Interviewer: The target is a PaREP1/PaREP8 domain-containing protein from Thermoprotei: MVWKLVEEKPLDEADEANLRELAWATGWSVDDVVDDLRNGWGDPLGRVDRYREMFERYYREALELVDRDARQAAEKLWGAVTALVKLHASLKRVFFAWWDHGKLYNYVTHNVEEEHRELFYHLLMTGRELHRYFYEGDLDRDTFINFWNKAVKLLEEAKEVVYRLSAKAVQKE

The starting binder is a nanobody: QVQLQESGGGLVQAGGSLRLSCAASGSTISDYLTTWYRQAPGKQREWVATMLDDGTLIYASSVEGRFTLSRDNAKNTVYLQMNSLKPEDTAVYYCNLDKGRDYYWGQGTQVTVSS

Predicted complex (target, then binder):
Amino acid sequence: MVWKLVEEKPLDEADEANLRELAWATGWSVDDVVDDLRNGWGDPLGRVDRYREMFERYYREALELVDRDARQAAEKLWGAVTALVKLHASLKRVFFAWWDHGKLYNYVTHNVEEEHRELFYHLLMTGRELHRYFYEGDLDRDTFINFWNKAVKLLEEAKEVVYRLSAKAVQKE
Amino acid sequence: QVQLQESGGGLVQAGGSLRLSCAASGSTISDYLTTWYRQAPGKQREWVATMLDDGTLIYASSVEGRFTLSRDNAKNTVYLQMNSLKPEDTAVYYCNLDKGRDYYWGQGTQVTVSS
Repeated sequence: MVWKLVEEKPLDEADEANLRELAWATGWSVDDVVDDLRNGWGDPLGRVDRYREMFERYYREALELVDRDARQAAEKLWGAVTALVKLHASLKRVFFAWWDHGKLYNYVTHNVEEEHRELFYHLLMTGRELHRYFYEGDLDRDTFINFWNKAVKLLEEAKEVVYRLSAKAVQKE
Repeated sequence: QVQLQESGGGLVQAGGSLRLSCAASGSTISDYLTTWYRQAPGKQREWVATMLDDGTLIYASSVEGRFTLSRDNAKNTVYLQMNSLKPEDTAVYYCNLDKGRDYYWGQGTQVTVSS
């Protein structure tokens, strides 16, 4: 089914439902999921600019929404988290197909430098809480704000790690 | 439908040990990420340890070397062995199962470490 998109075969209703499920899991638009499924099989370095653009766009949108639509802001921040992990993978030249939260933790364990692993584990766990809030809507305002502030702090720290890696990759080319 | 039962908490002196259990019903525990969190009064919930779906064990730096995760598939249970306990380990400990849209919490078990 996912492999049908790579082969550019026609989609039926079940395929479209699966796309929406992947969009939900990643926190990405359906268009961004389709783009990644079609174009993500080549050299990982060829995806760096795309994942950086996605990360920056989702992060900006999250910050713009937080005062007006906290649930949507939480989902956009999750999309930024998952895009940042894909950006890290592309910079490390690691082929990484997304399936679920376990795959994100496995990626971090095997591919993130030891001194940064706990940062990324915390980012994923806090982002998961915000992702759950998007569809459950069950946090009061003070609890949401606490999770949000923690997630933004962690994301800024992780961004610096990944962007430092990005600067090194450009200099070597 | 899925239910989690934490157990094994209690009062223990500093330096002592406890083993927490997270028993699942209505689902196979090995299909999920299993995470222990803890929350002391007036503090934010804190990550303790996670068993990944491939069996990899990850720990927060505050507990690494003292706490150990394990699983018994026949009992559908994940364990947190807590050794060399310190007063700062005092908290309610929660078990969480995470897979896709499935996100389940137990009720928690109290751990109190006296000096």

Where do they meet?

Designer: Mostly along the target's helices from His101 to Glu129, plus its Glu21 and Trp24. The binder uses its framework and all three CDR loops, numbered sequentially rather than by an antibody scheme. All structures and outcomes here are computed predictions, not measurements.

Interviewer: The first trial is T50L + I58D, in CDR2. Thr50 grazes target Met125, and Ile58 rests against target Tyr121. What happens?

Designer: The pair is predicted to improve binding and enters the working design. Both new residues contact target Tyr121, with Asp58 adding a hydrogen bond. Binder Tyr37 gains target Tyr105 and Met125, although binder Arg45 loses its salt bridge to target Glu129. Tyrosine offers both a nonpolar ring and a hydroxyl, which may explain why this pairing suits it.

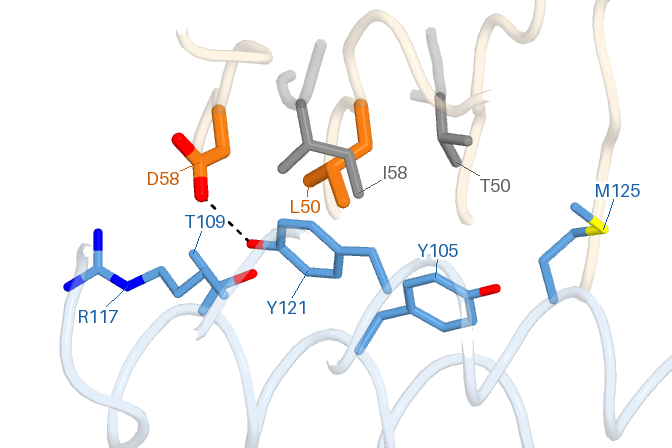
T50L + I58D near target Tyr105, Arg117, Tyr121 and Met125, with old side chains gray, new ones orange and target residues blue. These views use one predicted model apiece and draw its polar contacts as dashes; some don't hold up in repeat predictions, and the text doesn't count them.

Interviewer: What about L33K + R101K? Leu33 in CDR1 contacts target Gly102 and Tyr105. Arg101 in CDR3 lies against target Trp24 and forms a salt bridge with Glu21.

Designer: This is expected to hurt greatly, and no reliable pose emerges. Lysine may bury a charge at 33, or poorly replace arginine's flat end group at 101.

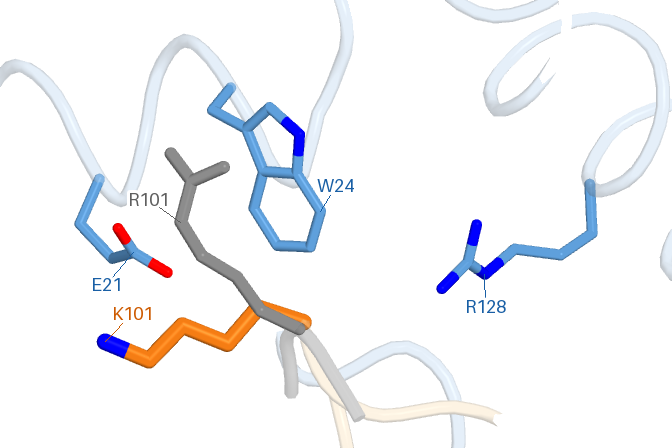
R101K overlaid on the earlier pose, near target Glu21, Trp24 and Arg128.

Interviewer: L33F + D58I enlarges that same leucine and replaces the aspartate bonded to target Tyr121.

Designer: Predicted binding is much worse. The pose shifts, with Phe33 against target His101 and Tyr105. Ile58 still touches target Tyr121 but cannot hydrogen-bond through its side chain, a plausible cost, and binder Tyr37 loses its contacts.

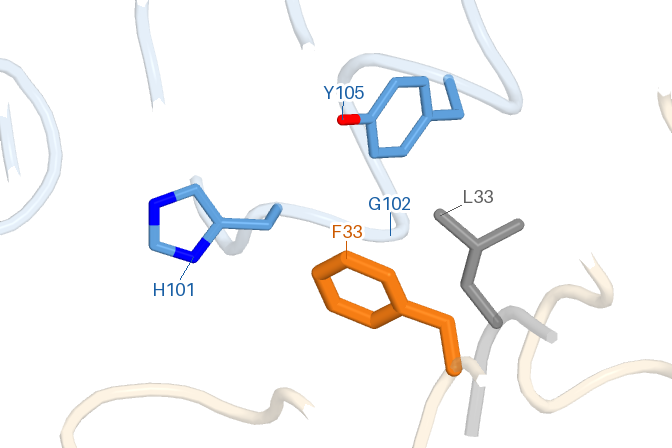
L33F beside target His101, Gly102 and Tyr105.

Interviewer: And T28I + D58I? Thr28 in CDR1 has no consistent target contact.

Designer: It is also expected to hurt badly. Ile28 finds no steady partner, while the pose shifts and the same contacts disappear. That points to the shared D58I, although it is never tried alone.

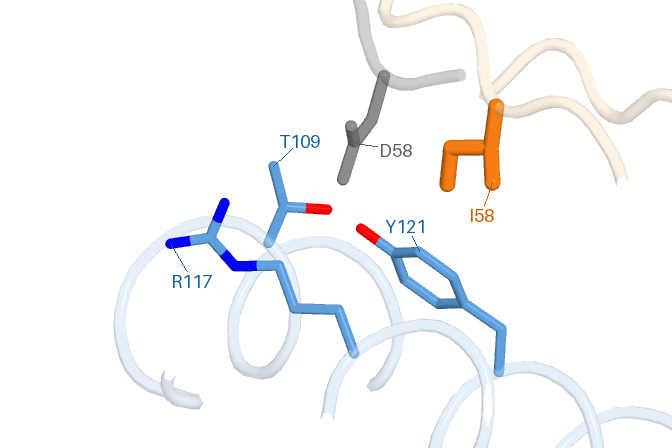
D58I beside target Thr109, Arg117 and Tyr121.

Interviewer: L52E + D53S changes CDR2. Leu52 sits among target Tyr105, Asn106, Thr109 and His110. Asp53 pairs with target Lys103 and hydrogen-bonds to Asn106.

Designer: Together they are predicted to impair binding severely, leaving the pose uncertain. Glutamate probably suits that packed position poorly, and serine gives up the charge facing the lysine.

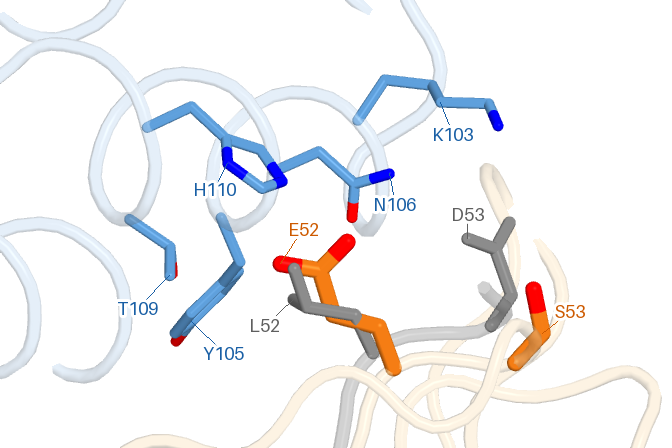
L52E + D53S overlaid on the earlier pose, near target Lys103, Tyr105, Asn106 and His110.

Interviewer: How does D98E + R101I fare? Asp98 in CDR3 only brushes target His101, Gly102 and Arg128, while Arg101 holds target Glu21 and Trp24.

Designer: A large loss is predicted, with no dependable placement. Isoleucine cannot keep arginine's salt bridge, though the longer acid at 98 could also contribute.

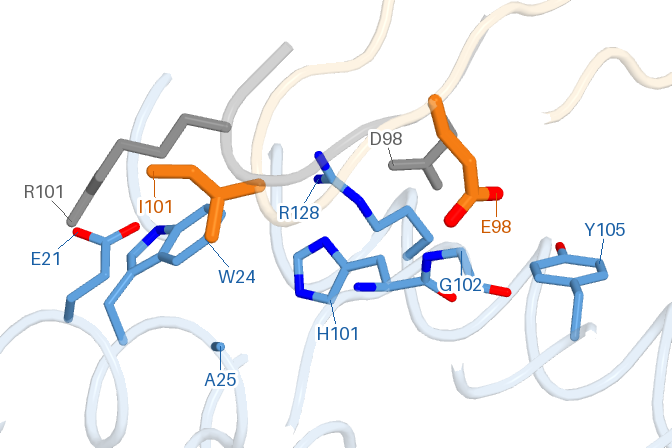
D98E + R101I overlaid on the earlier pose, near target Glu21, Trp24, His101 and Arg128.

Interviewer: D98L + Y103D changes that same aspartate along with CDR3's Tyr103, which contacts target Arg128, Glu129 and Arg132 and hydrogen-bonds to the glutamate.

Designer: This is expected to help, and both mutations join the working design. Leu98 nestles against target His101, Gly102, Tyr105 and Arg128, while Asp103 forms a salt bridge with that arginine. Filling a loose spot and pairing a charge probably cooperate, but their shares cannot be separated.

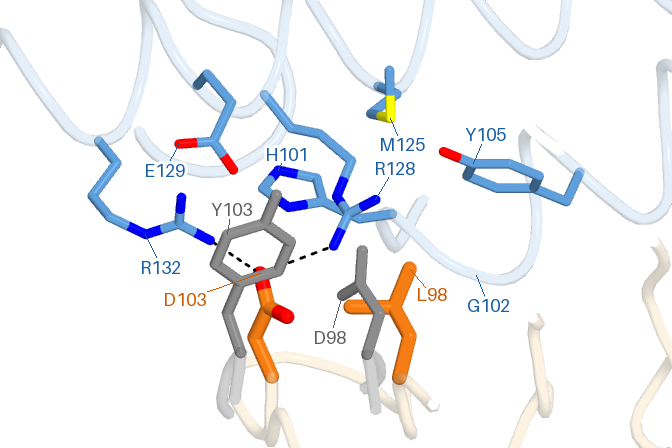
D98L + Y103D beside target His101, Tyr105, Arg128 and Glu129.

Interviewer: Next is N96T + R101I. Asn96 in CDR3 skims target Arg128, and Arg101 still meets target Glu21 and Trp24.

Designer: Binding is predicted to suffer heavily. The binder adopts another pose, with Ile101 on target Lys153 and Glu157, and Thr96 lacking a steady contact. This suggests that Arg101 helps set the orientation.

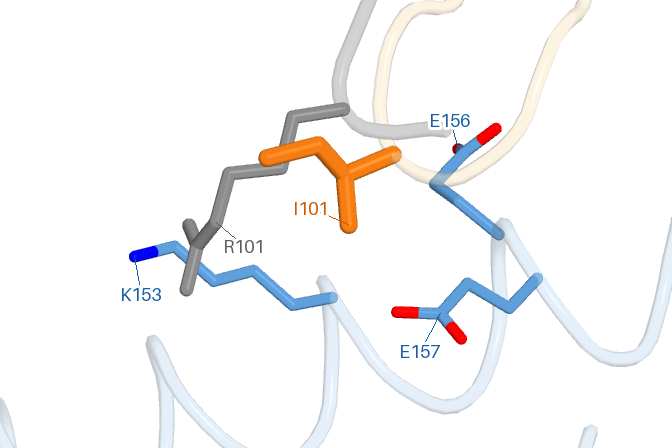
R101I near target Lys153, Glu156 and Glu157, with the old binder overlaid on the new pose.

Interviewer: What of L52W + D58L? Leu52 retains its four neighbors. Asp58 now has a salt bridge to target Arg117 besides its bond to Tyr121.

Designer: The combination is expected to hurt sharply and yields no trustworthy pose. Tryptophan may be too bulky, and leucine can make neither polar interaction.

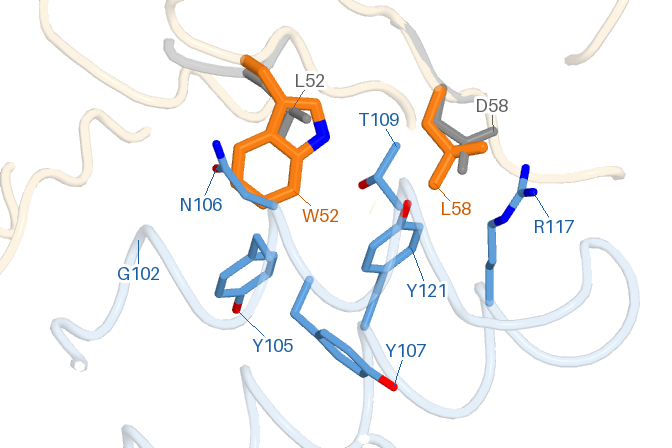
L52W + D58L overlaid on the earlier pose, near target Tyr105, Asn106, Arg117 and Tyr121.

Interviewer: L52F + L98F makes aromatics of two leucines that both touch target Tyr105.

Designer: That is predicted to impair binding greatly, and the placement is unresolved. Rigid rings may not fit where branched side chains do, at either position or both.

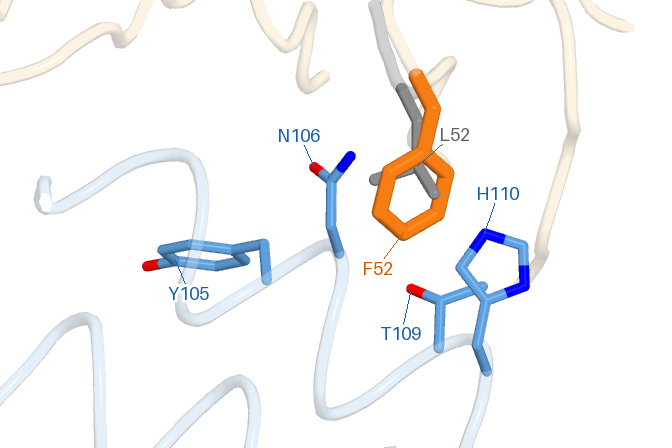
L52F overlaid on the earlier pose, near target Tyr105, Asn106, Thr109 and His110.

Interviewer: And D53L + G100Y? Asp53 engages target Lys103 and Asn106, while Gly100 in CDR3 hardly reaches target Trp24 and Asp100.

Designer: The prediction is far worse, with no settled pose. Leucine forfeits aspartate's polar bonds, and the loop may need glycine's small size or flexibility.

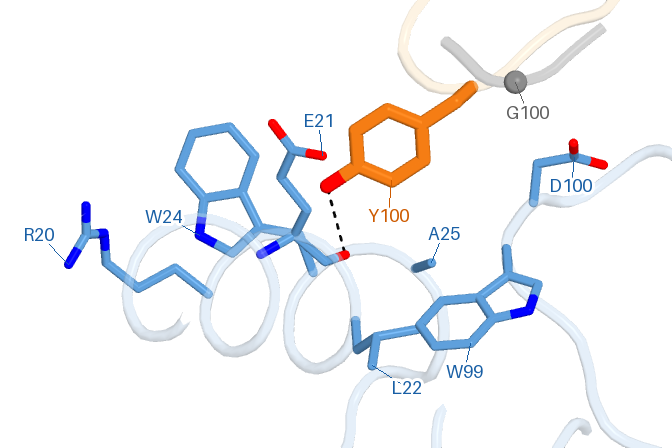
G100Y near target Glu21, Trp24, Trp99 and Asp100.

Interviewer: In L50I + N96W, the old leucine contacts target Tyr121 and the asparagine grazes target Arg128.

Designer: These are expected to hurt a great deal. Ile50 keeps target Tyr121, and both new residues reach target Tyr105. However, binder Asp53 loses both polar bonds, and binder Leu98 loses target Arg128. Those losses seem to outweigh the added packing.

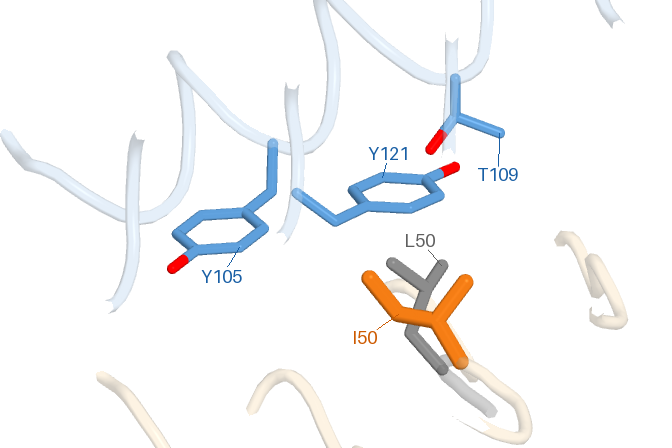
L50I beside target Tyr105, Thr109 and Tyr121.

Interviewer: L98D + G100Y replaces the leucine lying on target His101, Gly102, Tyr105 and Arg128, plus the lightly engaged glycine.

Designer: Predicted binding falls steeply, and no clear pose forms. Aspartate probably sacrifices leucine's packing, but the tyrosine could be responsible too.

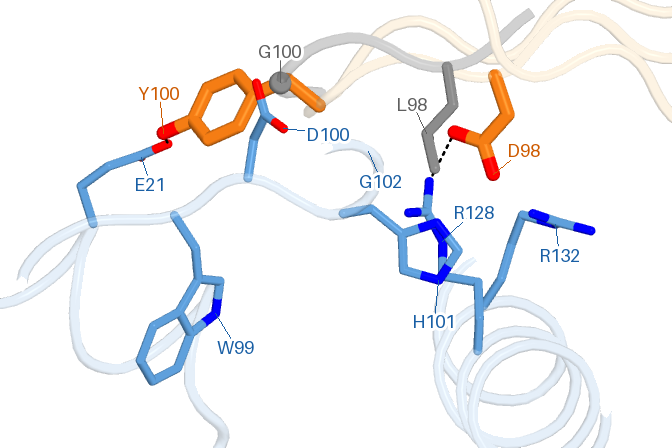
L98D + G100Y near target Asp100, His101, Gly102 and Arg128.

Interviewer: What about L98Q + G100Y, at the same positions?

Designer: Again it is expected to hurt severely, without a reliable pose. Glutamine is neutral, so charge at 98 cannot explain both results. G100Y is the common suspect, though never isolated.

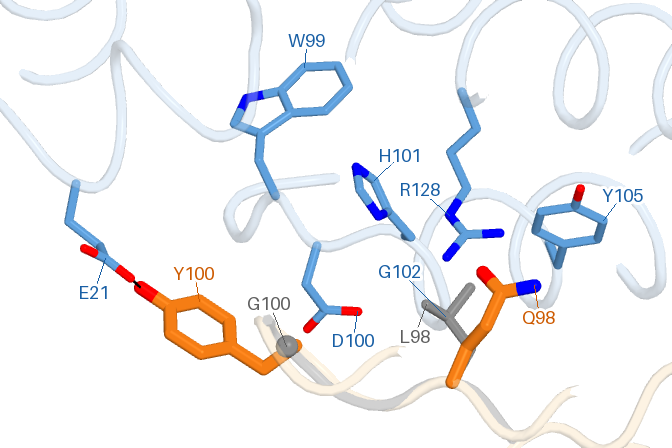
L98Q + G100Y near target Asp100, His101, Tyr105 and Arg128.

Interviewer: D54Y + R101K alters CDR2's Asp54, hydrogen-bonded to target His110, and the arginine on target Glu21 and Trp24.

Designer: It is predicted to impair binding greatly, with the new contacts uncertain. Tyrosine may crowd the histidine, or positive charge alone may be insufficient at binder position 101.

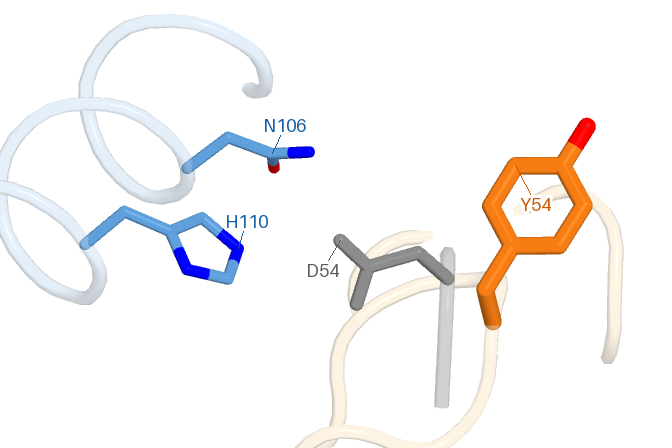
D54Y overlaid on the earlier pose, near target Asn106 and His110.

Interviewer: And L33F + R101F? Leu33 touches target Tyr105, and Arg101 has the same partners.

Designer: This is expected to hurt, though less drastically. In a different pose, Phe33 meets target Tyr105, Tyr121, His122 and Met125, and Phe101 meets target Thr143 and Phe147. The added hydrophobic contacts apparently do not make up for the lost arrangement.

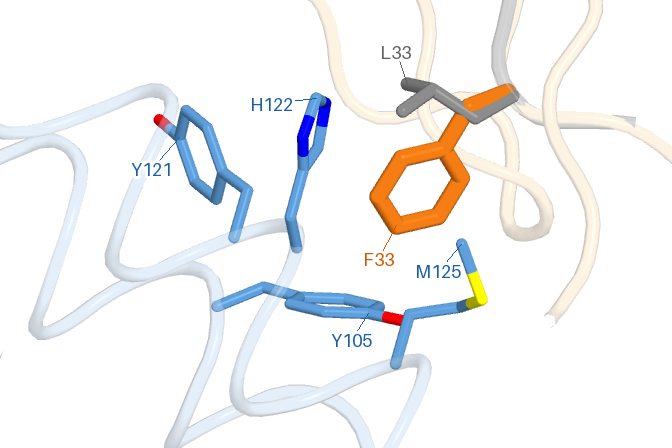
L33F near target Tyr105, Tyr121, His122 and Met125, with the old binder overlaid on the new pose.

Interviewer: Which design comes out best overall?

Designer: The one carrying T50L + I58D + D98L + Y103D, predicted to bind far better than the start, with a confidently modelled interface: QVQLQESGGGLVQAGGSLRLSCAASGSTISDYLTTWYRQAPGKQREWVALMLDDGTLDYASSVEGRFTLSRDNAKNTVYLQMNSLKPEDTAVYYCNLLKGRDDYWGQGTQVTVSS

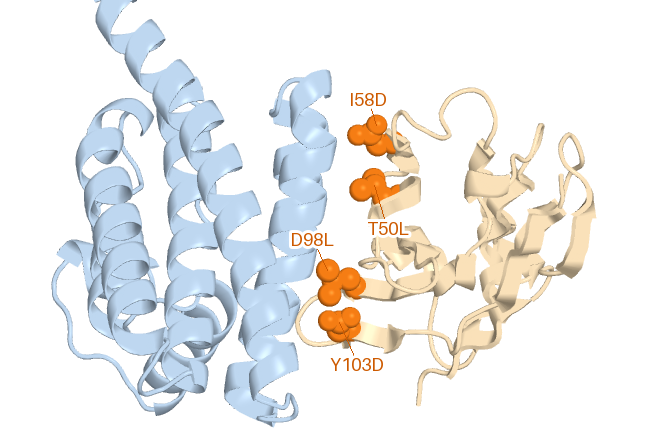
The final complex, with the target pale blue, the binder pale orange and the mutated side chains as orange spheres.

Interviewer: So what does this target want from a binder?

Designer: The predictions favor moderately sized nonpolar side chains surrounded by matched charges. Binder leucines 33, 52 and 98 gather around target Tyr105, and Leu50 covers target Tyr121. Framework aromatics extend that patch, with binder Tyr37 on target Tyr105 and Met125, and binder Trp47 on target Glu118, Tyr121 and His122.

Around it, they favor binder aspartates at 53, 58 and 103, facing target Lys103, Arg117 and Arg128 respectively, and at 54, facing target His110. They also favor keeping the binder's small Gly100, and its Arg101 against target Glu21 and Trp24.

They disfavor swapping those leucines for aromatic or polar residues, removing the paired charges, and adding bulk at binder positions 96 or 100. Since every trial changes two residues, each single-position preference remains an inference.